# Reshaping a minibinder against flagellar FliJ

A phenylalanine stood out on one helix of the flagellar protein FliJ, its ring offering a greasy foothold to a 93-residue minibinder. None of these binders was made or tested, and all structures and outcomes were computed.

Target sequence: MKKPSKIWKEFSQIISIIDIGIGKQQRKLIKLNKQKELLINNINEFSLEIEHQQEKLKFLVIGKEQEAIKLFFKRKDNLKSHIESLFFDASLVQNELENLNVEIKKTEAEKLRLEKRKDILEELKKQII

Starting binder: MRERGFSRREVRRVERAFRRLYRRFGAELDEGGLLTPRRREAFVNIVEALERTDDPEDRRRLLRQLARPLRFLAFGMGEDFKRAVAPLLRRIE

This is the structural model for those sequences.
């Protein structure tokens, strides 16, 4: 085993700091991917609820009671409005998912950058003594 | 689909068109309950993010994020709103 030089020890210290940074990026990725799963589940819940309300609208019937025609159109308008509201809110969650995917890509790129820098410093360290 | 760069000038045009749209139709939007305070804040947050970014890819993403809910809002509105919003949506897409 070779006796380490002062420069060799300095590179080892820098590499250790980079390893801490890589770990930070990895932990951040774990948190972001958990959040992504929650957003995807939320979108799926919107899709199921939209389908449910669309079926309600499709099978809505006019009764025989007094003012049945007025009640039918009121319910129809309420269902349409509710479905439009669900689509609107789902579009906002889709926006959040897109922003989260951008953050995931940025975090992955930073982790890769640190890993490449570590590899370069490890190779340079081999050339010292 | 062709890649587009959005300049600050183009972003300002879209922001002005969006503000004109709200001024013209704000009472109708409020009366229908279609633009709740929380939904209004979502649009404000997108516009503020557009003002802060210099990255063309972020601009393109944020402009799509403005257009997407605006399309669904238009389904609940009358023909005057649909006609007024169409040029804004075409600028983004």

That ring, FliJ's Phe88, met the binder's Arg39, Phe43, Pro69, Phe72 and Leu73. Farther along, the binder's Arg61, Gln65 and Arg68 faced a polar patch formed by target Asn95, Glu98 and Asn99. Each candidate carried one replacement in the incumbent, the best binder so far, and was compared with it.

## Methionine in place of Arg91

Methionine in place of Arg91 was computed to be roughly neutral and was not kept. Neither side chain, on the binder's fourth helix, made lasting contact with FliJ.

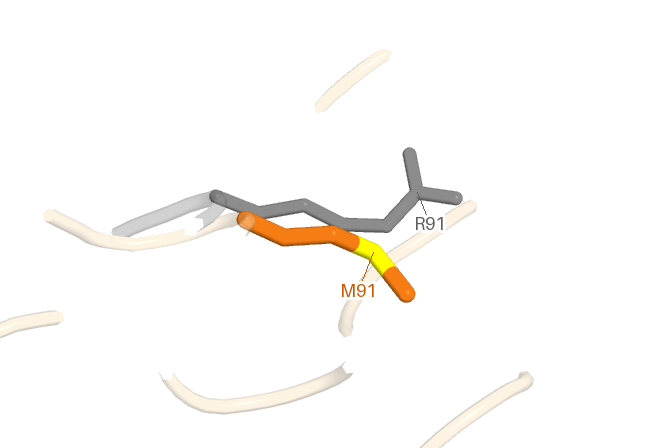
Methionine (orange) in place of Arg91 (gray), with no target residue (blue in other close-ups) near enough to draw. Throughout, dashed lines are the polar contacts of just the one model drawn; the discussion ignores those that don't recur across predictions.

## Leucine in place of Phe72

Leucine in place of Phe72, on the third helix, made little computed difference, so the incumbent stayed. Leucine lost touch with target Ser91 but still rested against Phe87 and Phe88, perhaps preserving enough hydrophobic contact.

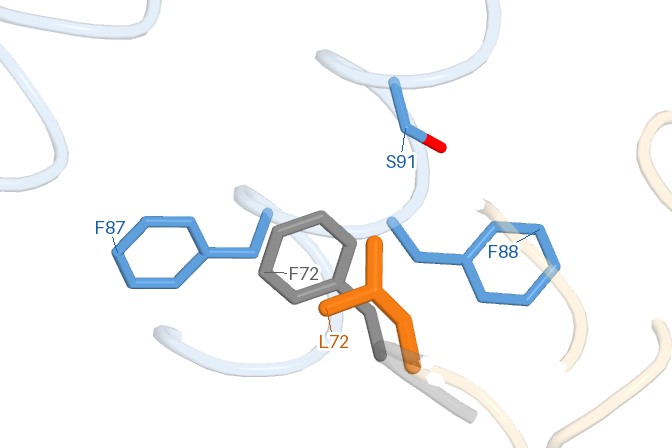
Leucine in place of Phe72, beside target Phe87, Phe88 and Ser91.

## Asparagine in place of Arg68

Asparagine in place of Arg68 was computed to be favorable, and this candidate became the incumbent. From the third helix, arginine had touched target Ser91, hydrogen-bonded to Asn95 and paired with Glu98. Asparagine held no persistent contact.

Elsewhere, binder Asp55 gained a salt bridge to Lys106, while Phe43 left Phe88, Phe72 left Phe87, and Gln65's backbone lost its bond to Asn95. These shifts did not clearly explain the gain.

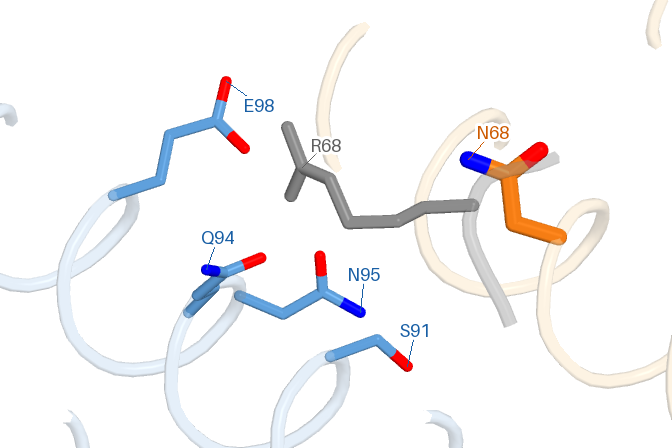
Asparagine in place of Arg68, with target Ser91, Gln94, Asn95 and Glu98.

## Methionine in place of Gln65

Methionine in place of Gln65 was computed to be strongly unfavorable, leaving no reliable binding mode. This third-helix glutamine had lain against target Asn95 and hydrogen-bonded to its backbone, to Glu98 and to Asn99. Lacking an amide, methionine probably could not sustain that network.

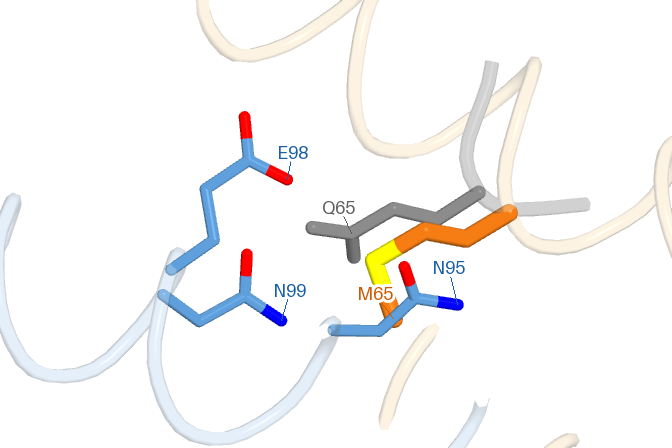
Methionine in place of Gln65, overlaid on the earlier pose near target Asn95, Glu98 and Asn99.

## Glutamate in place of Ala42

With glutamate in place of Ala42, the computed effect was highly unfavorable, and the binder's placement became uncertain. The second-helix alanine had nestled against target Leu92, where a longer, charged group presumably fitted poorly.

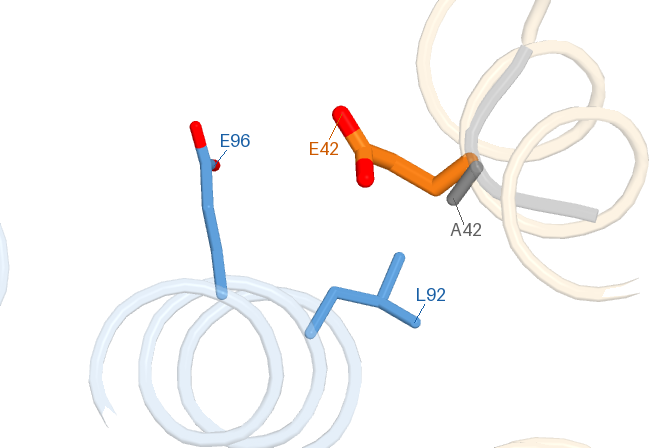
Glutamate in place of Ala42, near target Leu92 and Glu96.

## Asparagine in place of Arg61

Asparagine in place of Arg61 was computed to be very unfavorable, and no trustworthy complex emerged. Arginine had stretched from the third helix along target Glu98 and Val102 and hydrogen-bonded to Asn99. Asparagine was likely too short to do the same.

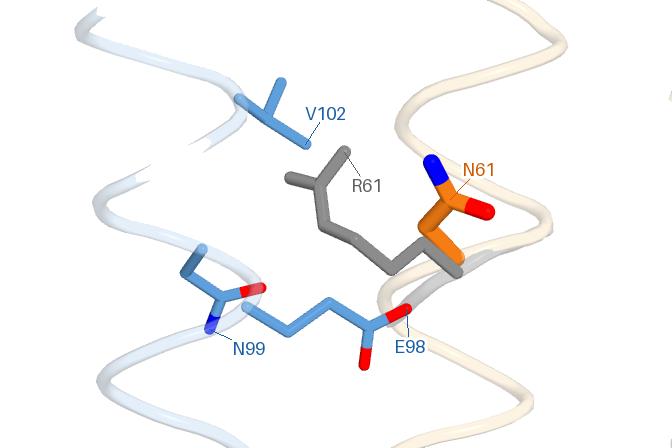
Asparagine in place of Arg61, superimposed on the earlier pose by target Glu98, Asn99 and Val102.

## Methionine in place of Arg39

Putting methionine in place of Arg39, on the second helix, was computed to be sharply unfavorable. Arginine had leaned on target Phe88 and Leu92, hydrogen-bonded to Ser85 and formed a salt bridge with Asp89. Methionine could mimic only its greasy stem, which may explain why the candidate could not be placed reliably.

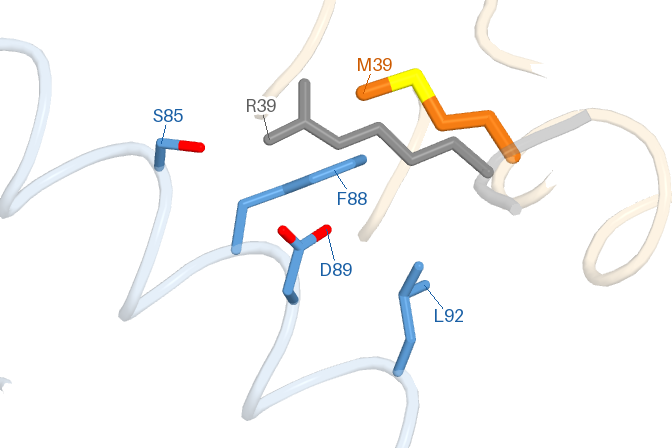
Methionine in place of Arg39, laid over the earlier pose with target Ser85, Phe88, Asp89 and Leu92.

## Threonine in place of Arg61

Threonine in place of Arg61 was computed to be heavily unfavorable, with the bound arrangement left in doubt. Short and branched, threonine seemed unable to reproduce arginine's reach across target Glu98, Asn99 and Val102.

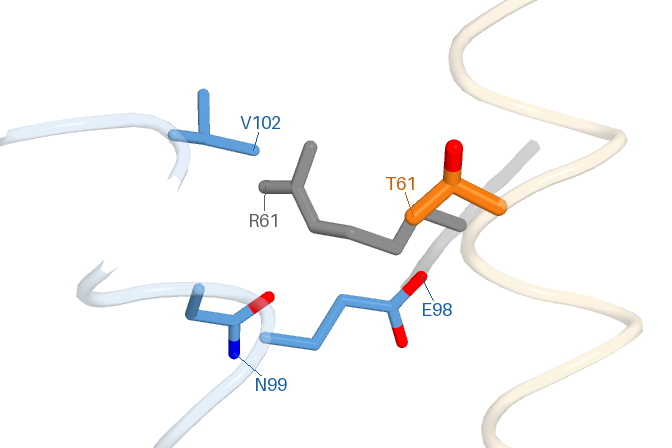
Threonine in place of Arg61, facing target Glu98, Asn99 and Val102.

## Lysine in place of Pro69

Lysine in place of Pro69, on the third helix, was computed to be unfavorable. It kept proline's contacts with target Phe88 and Leu92 and added packing and a hydrogen bond at Ser91, but binder Gln65 lost its bond to the Asn95 backbone. That loss, or a charge beside hydrophobic residues, may have outweighed the additions.

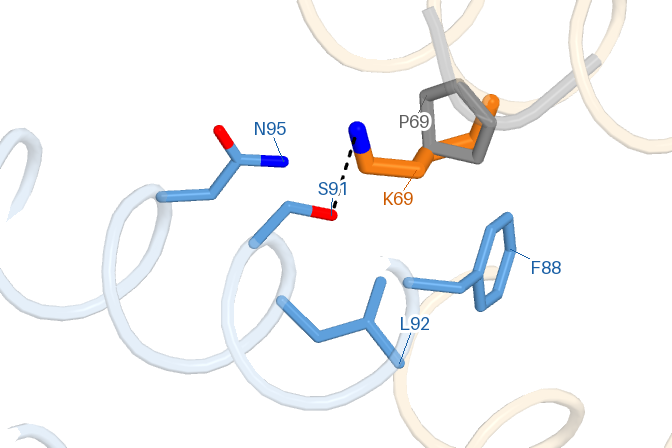
Lysine in place of Pro69, among target Phe88, Ser91, Leu92 and Asn95.

## Isoleucine in place of Phe72

For isoleucine in place of Phe72, the computed result was unfavorable. The incumbent's ring had touched target Glu84 and Phe88, whereas isoleucine touched Phe87 and Phe88. Binder Phe43 regained Phe88 and Gln65's backbone regained Asn95, but Arg39 lost Leu92 and Asp55 lost Lys106. Branching near the backbone possibly shifted the fit.

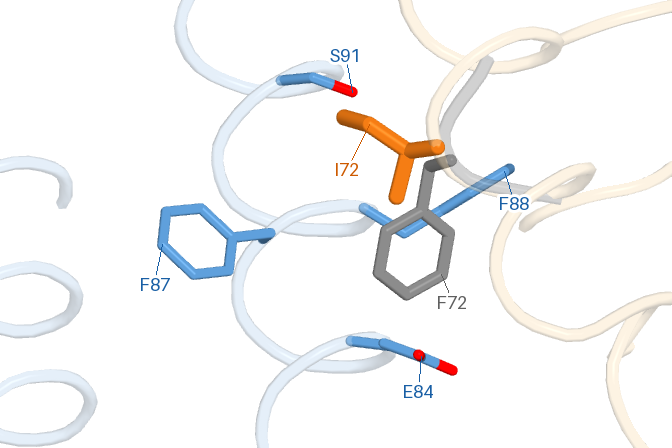
Isoleucine in place of Phe72, with the old binder overlaid on the new pose near target Glu84, Phe87, Phe88 and Ser91.

## Glutamine in place of Pro69

Glutamine in place of Pro69 was computed to be favorable and joined Asn68 in a new incumbent. Glutamine kept the contact with target Leu92 and gave up Phe88, while binder Phe72 picked up Phe87 and Ser91. Removing proline may have relaxed the helix. Since lysine had also removed it and fared worse, glutamine's neutrality or shape probably mattered too.

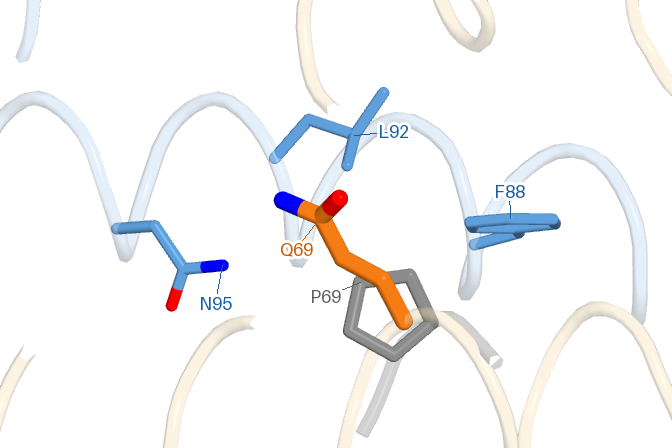
Glutamine in place of Pro69, alongside target Phe88, Leu92 and Asn95.

## Histidine in place of Gln65

Histidine in place of Gln65 was computed to be strongly unfavorable and yielded no dependable complex. Histidine can form hydrogen bonds, but its rigid ring probably could not match glutamine's geometry toward target Asn95, Glu98 and Asn99.

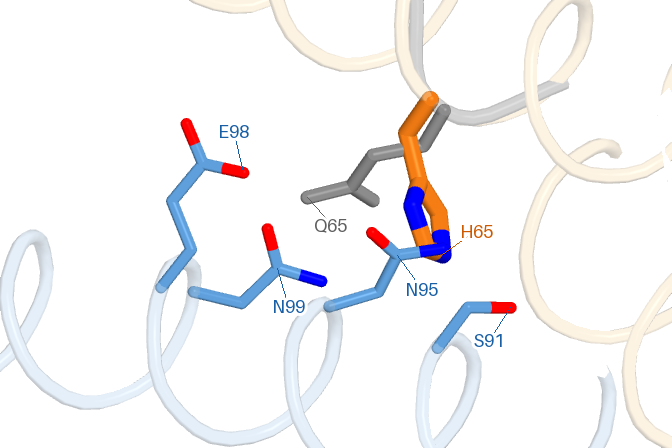
Histidine in place of Gln65, set on the earlier pose beside target Asn95, Glu98 and Asn99.

## Lysine in place of Arg61

Lysine in place of Arg61 was computed to be very unfavorable. It retained the charge but none of arginine's steady contacts with target Glu98, Asn99 and Val102. The binder also lost the Arg39 bond to Ser85 and the salt bridges from Asp55 to Lys106 and Arg64 to Glu98, although Arg38 now touched Asp89 and Gln69 touched Phe88. Arginine's broad, flat tip apparently supplied more than charge.

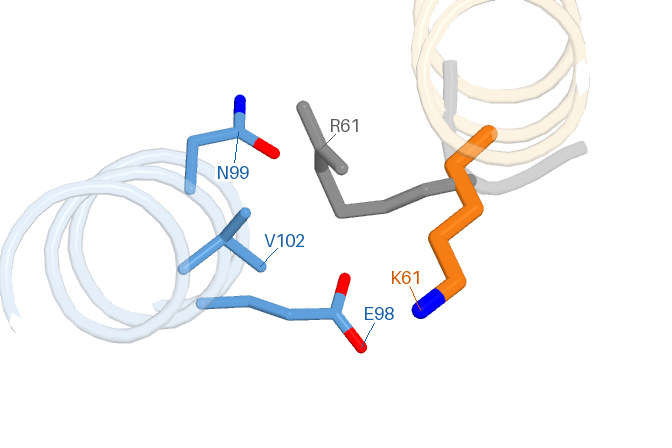
Lysine in place of Arg61, with target Glu98, Asn99 and Val102.

## Lysine in place of Arg39

With lysine in place of Arg39, the computed outcome was highly unfavorable. Lysine kept target Phe88 but lost Ser85, Asp89 and Leu92. Binder Arg38 took over the Asp89 salt bridge, and Phe43 and Gln69 reached Phe88, while Leu73 left that ring and Asp55 left Lys106. The site seemed to need arginine's ability to pack and bond in several directions at once.

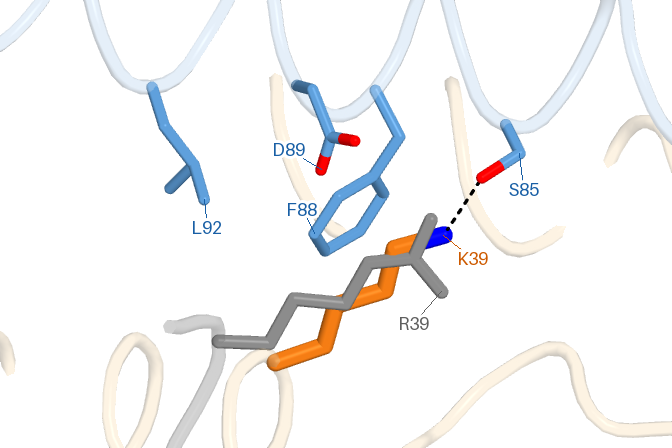
Lysine in place of Arg39, near target Ser85, Phe88, Asp89 and Leu92.

## Arginine in place of Gln65

Arginine in place of Gln65 was computed to be severely unfavorable, with no credible placement on FliJ. Despite target Glu98's opposite charge, arginine was perhaps too long, and its side chain could not accept hydrogen bonds as glutamine's could.

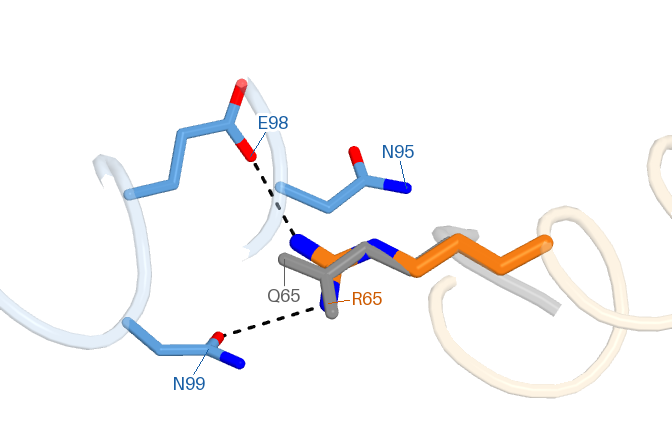
Arginine in place of Gln65, facing target Asn95, Glu98 and Asn99.

## Alanine in place of Asp55

Alanine in place of Asp55 was computed to be about neutral, and the incumbent remained. This loop position lost its salt bridge to target Lys106, while binder Arg38 gained contact with Asp89. The bridge looked dispensable, possibly because binder Asp58 also paired with Lys106.

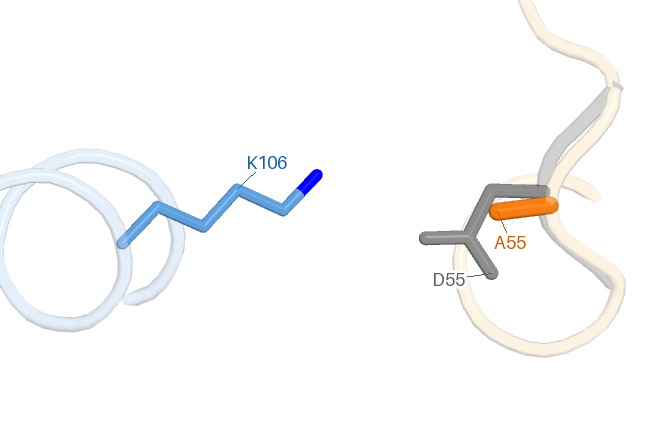
Alanine in place of Asp55, near target Lys106.

## Tyrosine in place of Leu73

Tyrosine in place of Leu73, on the third helix, left the prediction essentially unchanged and was not adopted. Both side chains lay against target Phe88. Binder Arg38 gained Asp89 and Gln69 gained Phe88, while Gln65 lost the Asn95 backbone and Phe72 lost Phe87 and Ser91, changes that may have balanced out.

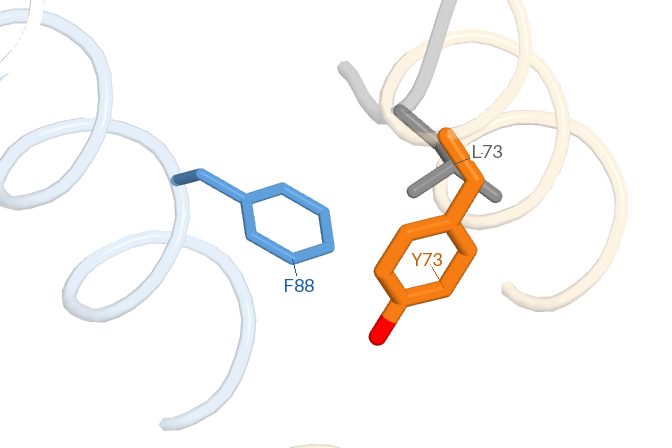
Tyrosine in place of Leu73, beside target Phe88.

## Tyrosine in place of Arg38

Tyrosine in place of Arg38 was computed to be strongly unfavorable, leaving the complex ill defined. The second-helix arginine had only grazed target Asn42, Phe46, Asp89, Leu92 and Val93, so its contacts did not explain so large an effect. Crowding by the ring was one possibility.

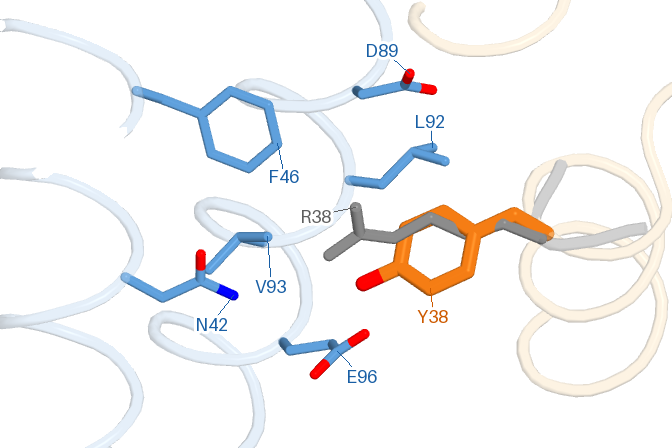
Tyrosine in place of Arg38, overlaid on the earlier pose among target Asn42, Phe46, Asp89, Leu92, Val93 and Glu96.

## Lysine in place of Asp58

Lysine in place of Asp58 was computed to be sharply unfavorable. The third-helix aspartate had formed a salt bridge with target Lys106, whereas lysine found no stable partner. Binder Asp55 also lost Lys106, and Gln65 lost the Asn95 backbone. Repulsion between the lysines was a likely cause.

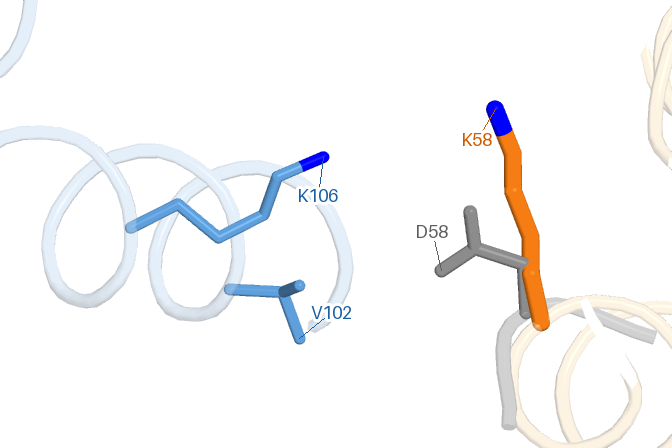
Lysine in place of Asp58, with target Val102 and Lys106.

## What the predictions favored at FliJ

The best design carried asparagine in place of Arg68 and glutamine in place of Pro69. It was computed to be far more favorable than the start, with a confidently modelled interface.

Final binder: MRERGFSRREVRRVERAFRRLYRRFGAELDEGGLLTPRRREAFVNIVEALERTDDPEDRRRLLRQLANQLRFLAFGMGEDFKRAVAPLLRRIE

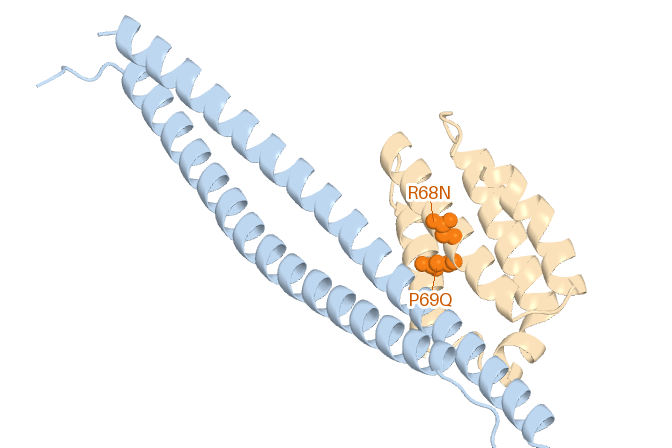
The final complex, with FliJ pale blue, the binder pale orange and its changed side chains, Asn68 and Gln69, as orange spheres.

The predictions favored three precise polar anchors on the binder: Arg39 spanning target Ser85, Phe88, Asp89 and Leu92; Arg61 along Glu98, Asn99 and Val102; and Gln65 among Asn95, Glu98 and Asn99. Every replacement tried there was strongly unfavorable, even lysine for arginine.

Around target Phe88, they favored hydrophobic side chains at binder positions 72 and 73. Leucine at 72 was tolerated in the starting design and tyrosine at 73 later on, but isoleucine at 72 was not. Against target Leu92, they preferred a small alanine at binder position 42 and a neutral glutamine at 69. Position 68 did better with asparagine than with a well-connected arginine.

Opposite target Lys106, the predictions favored keeping the acidic Asp58, while Asp55 appeared optional. The other binder replacements to avoid were lysine at 58 or 69, glutamate at 42 and tyrosine at 38.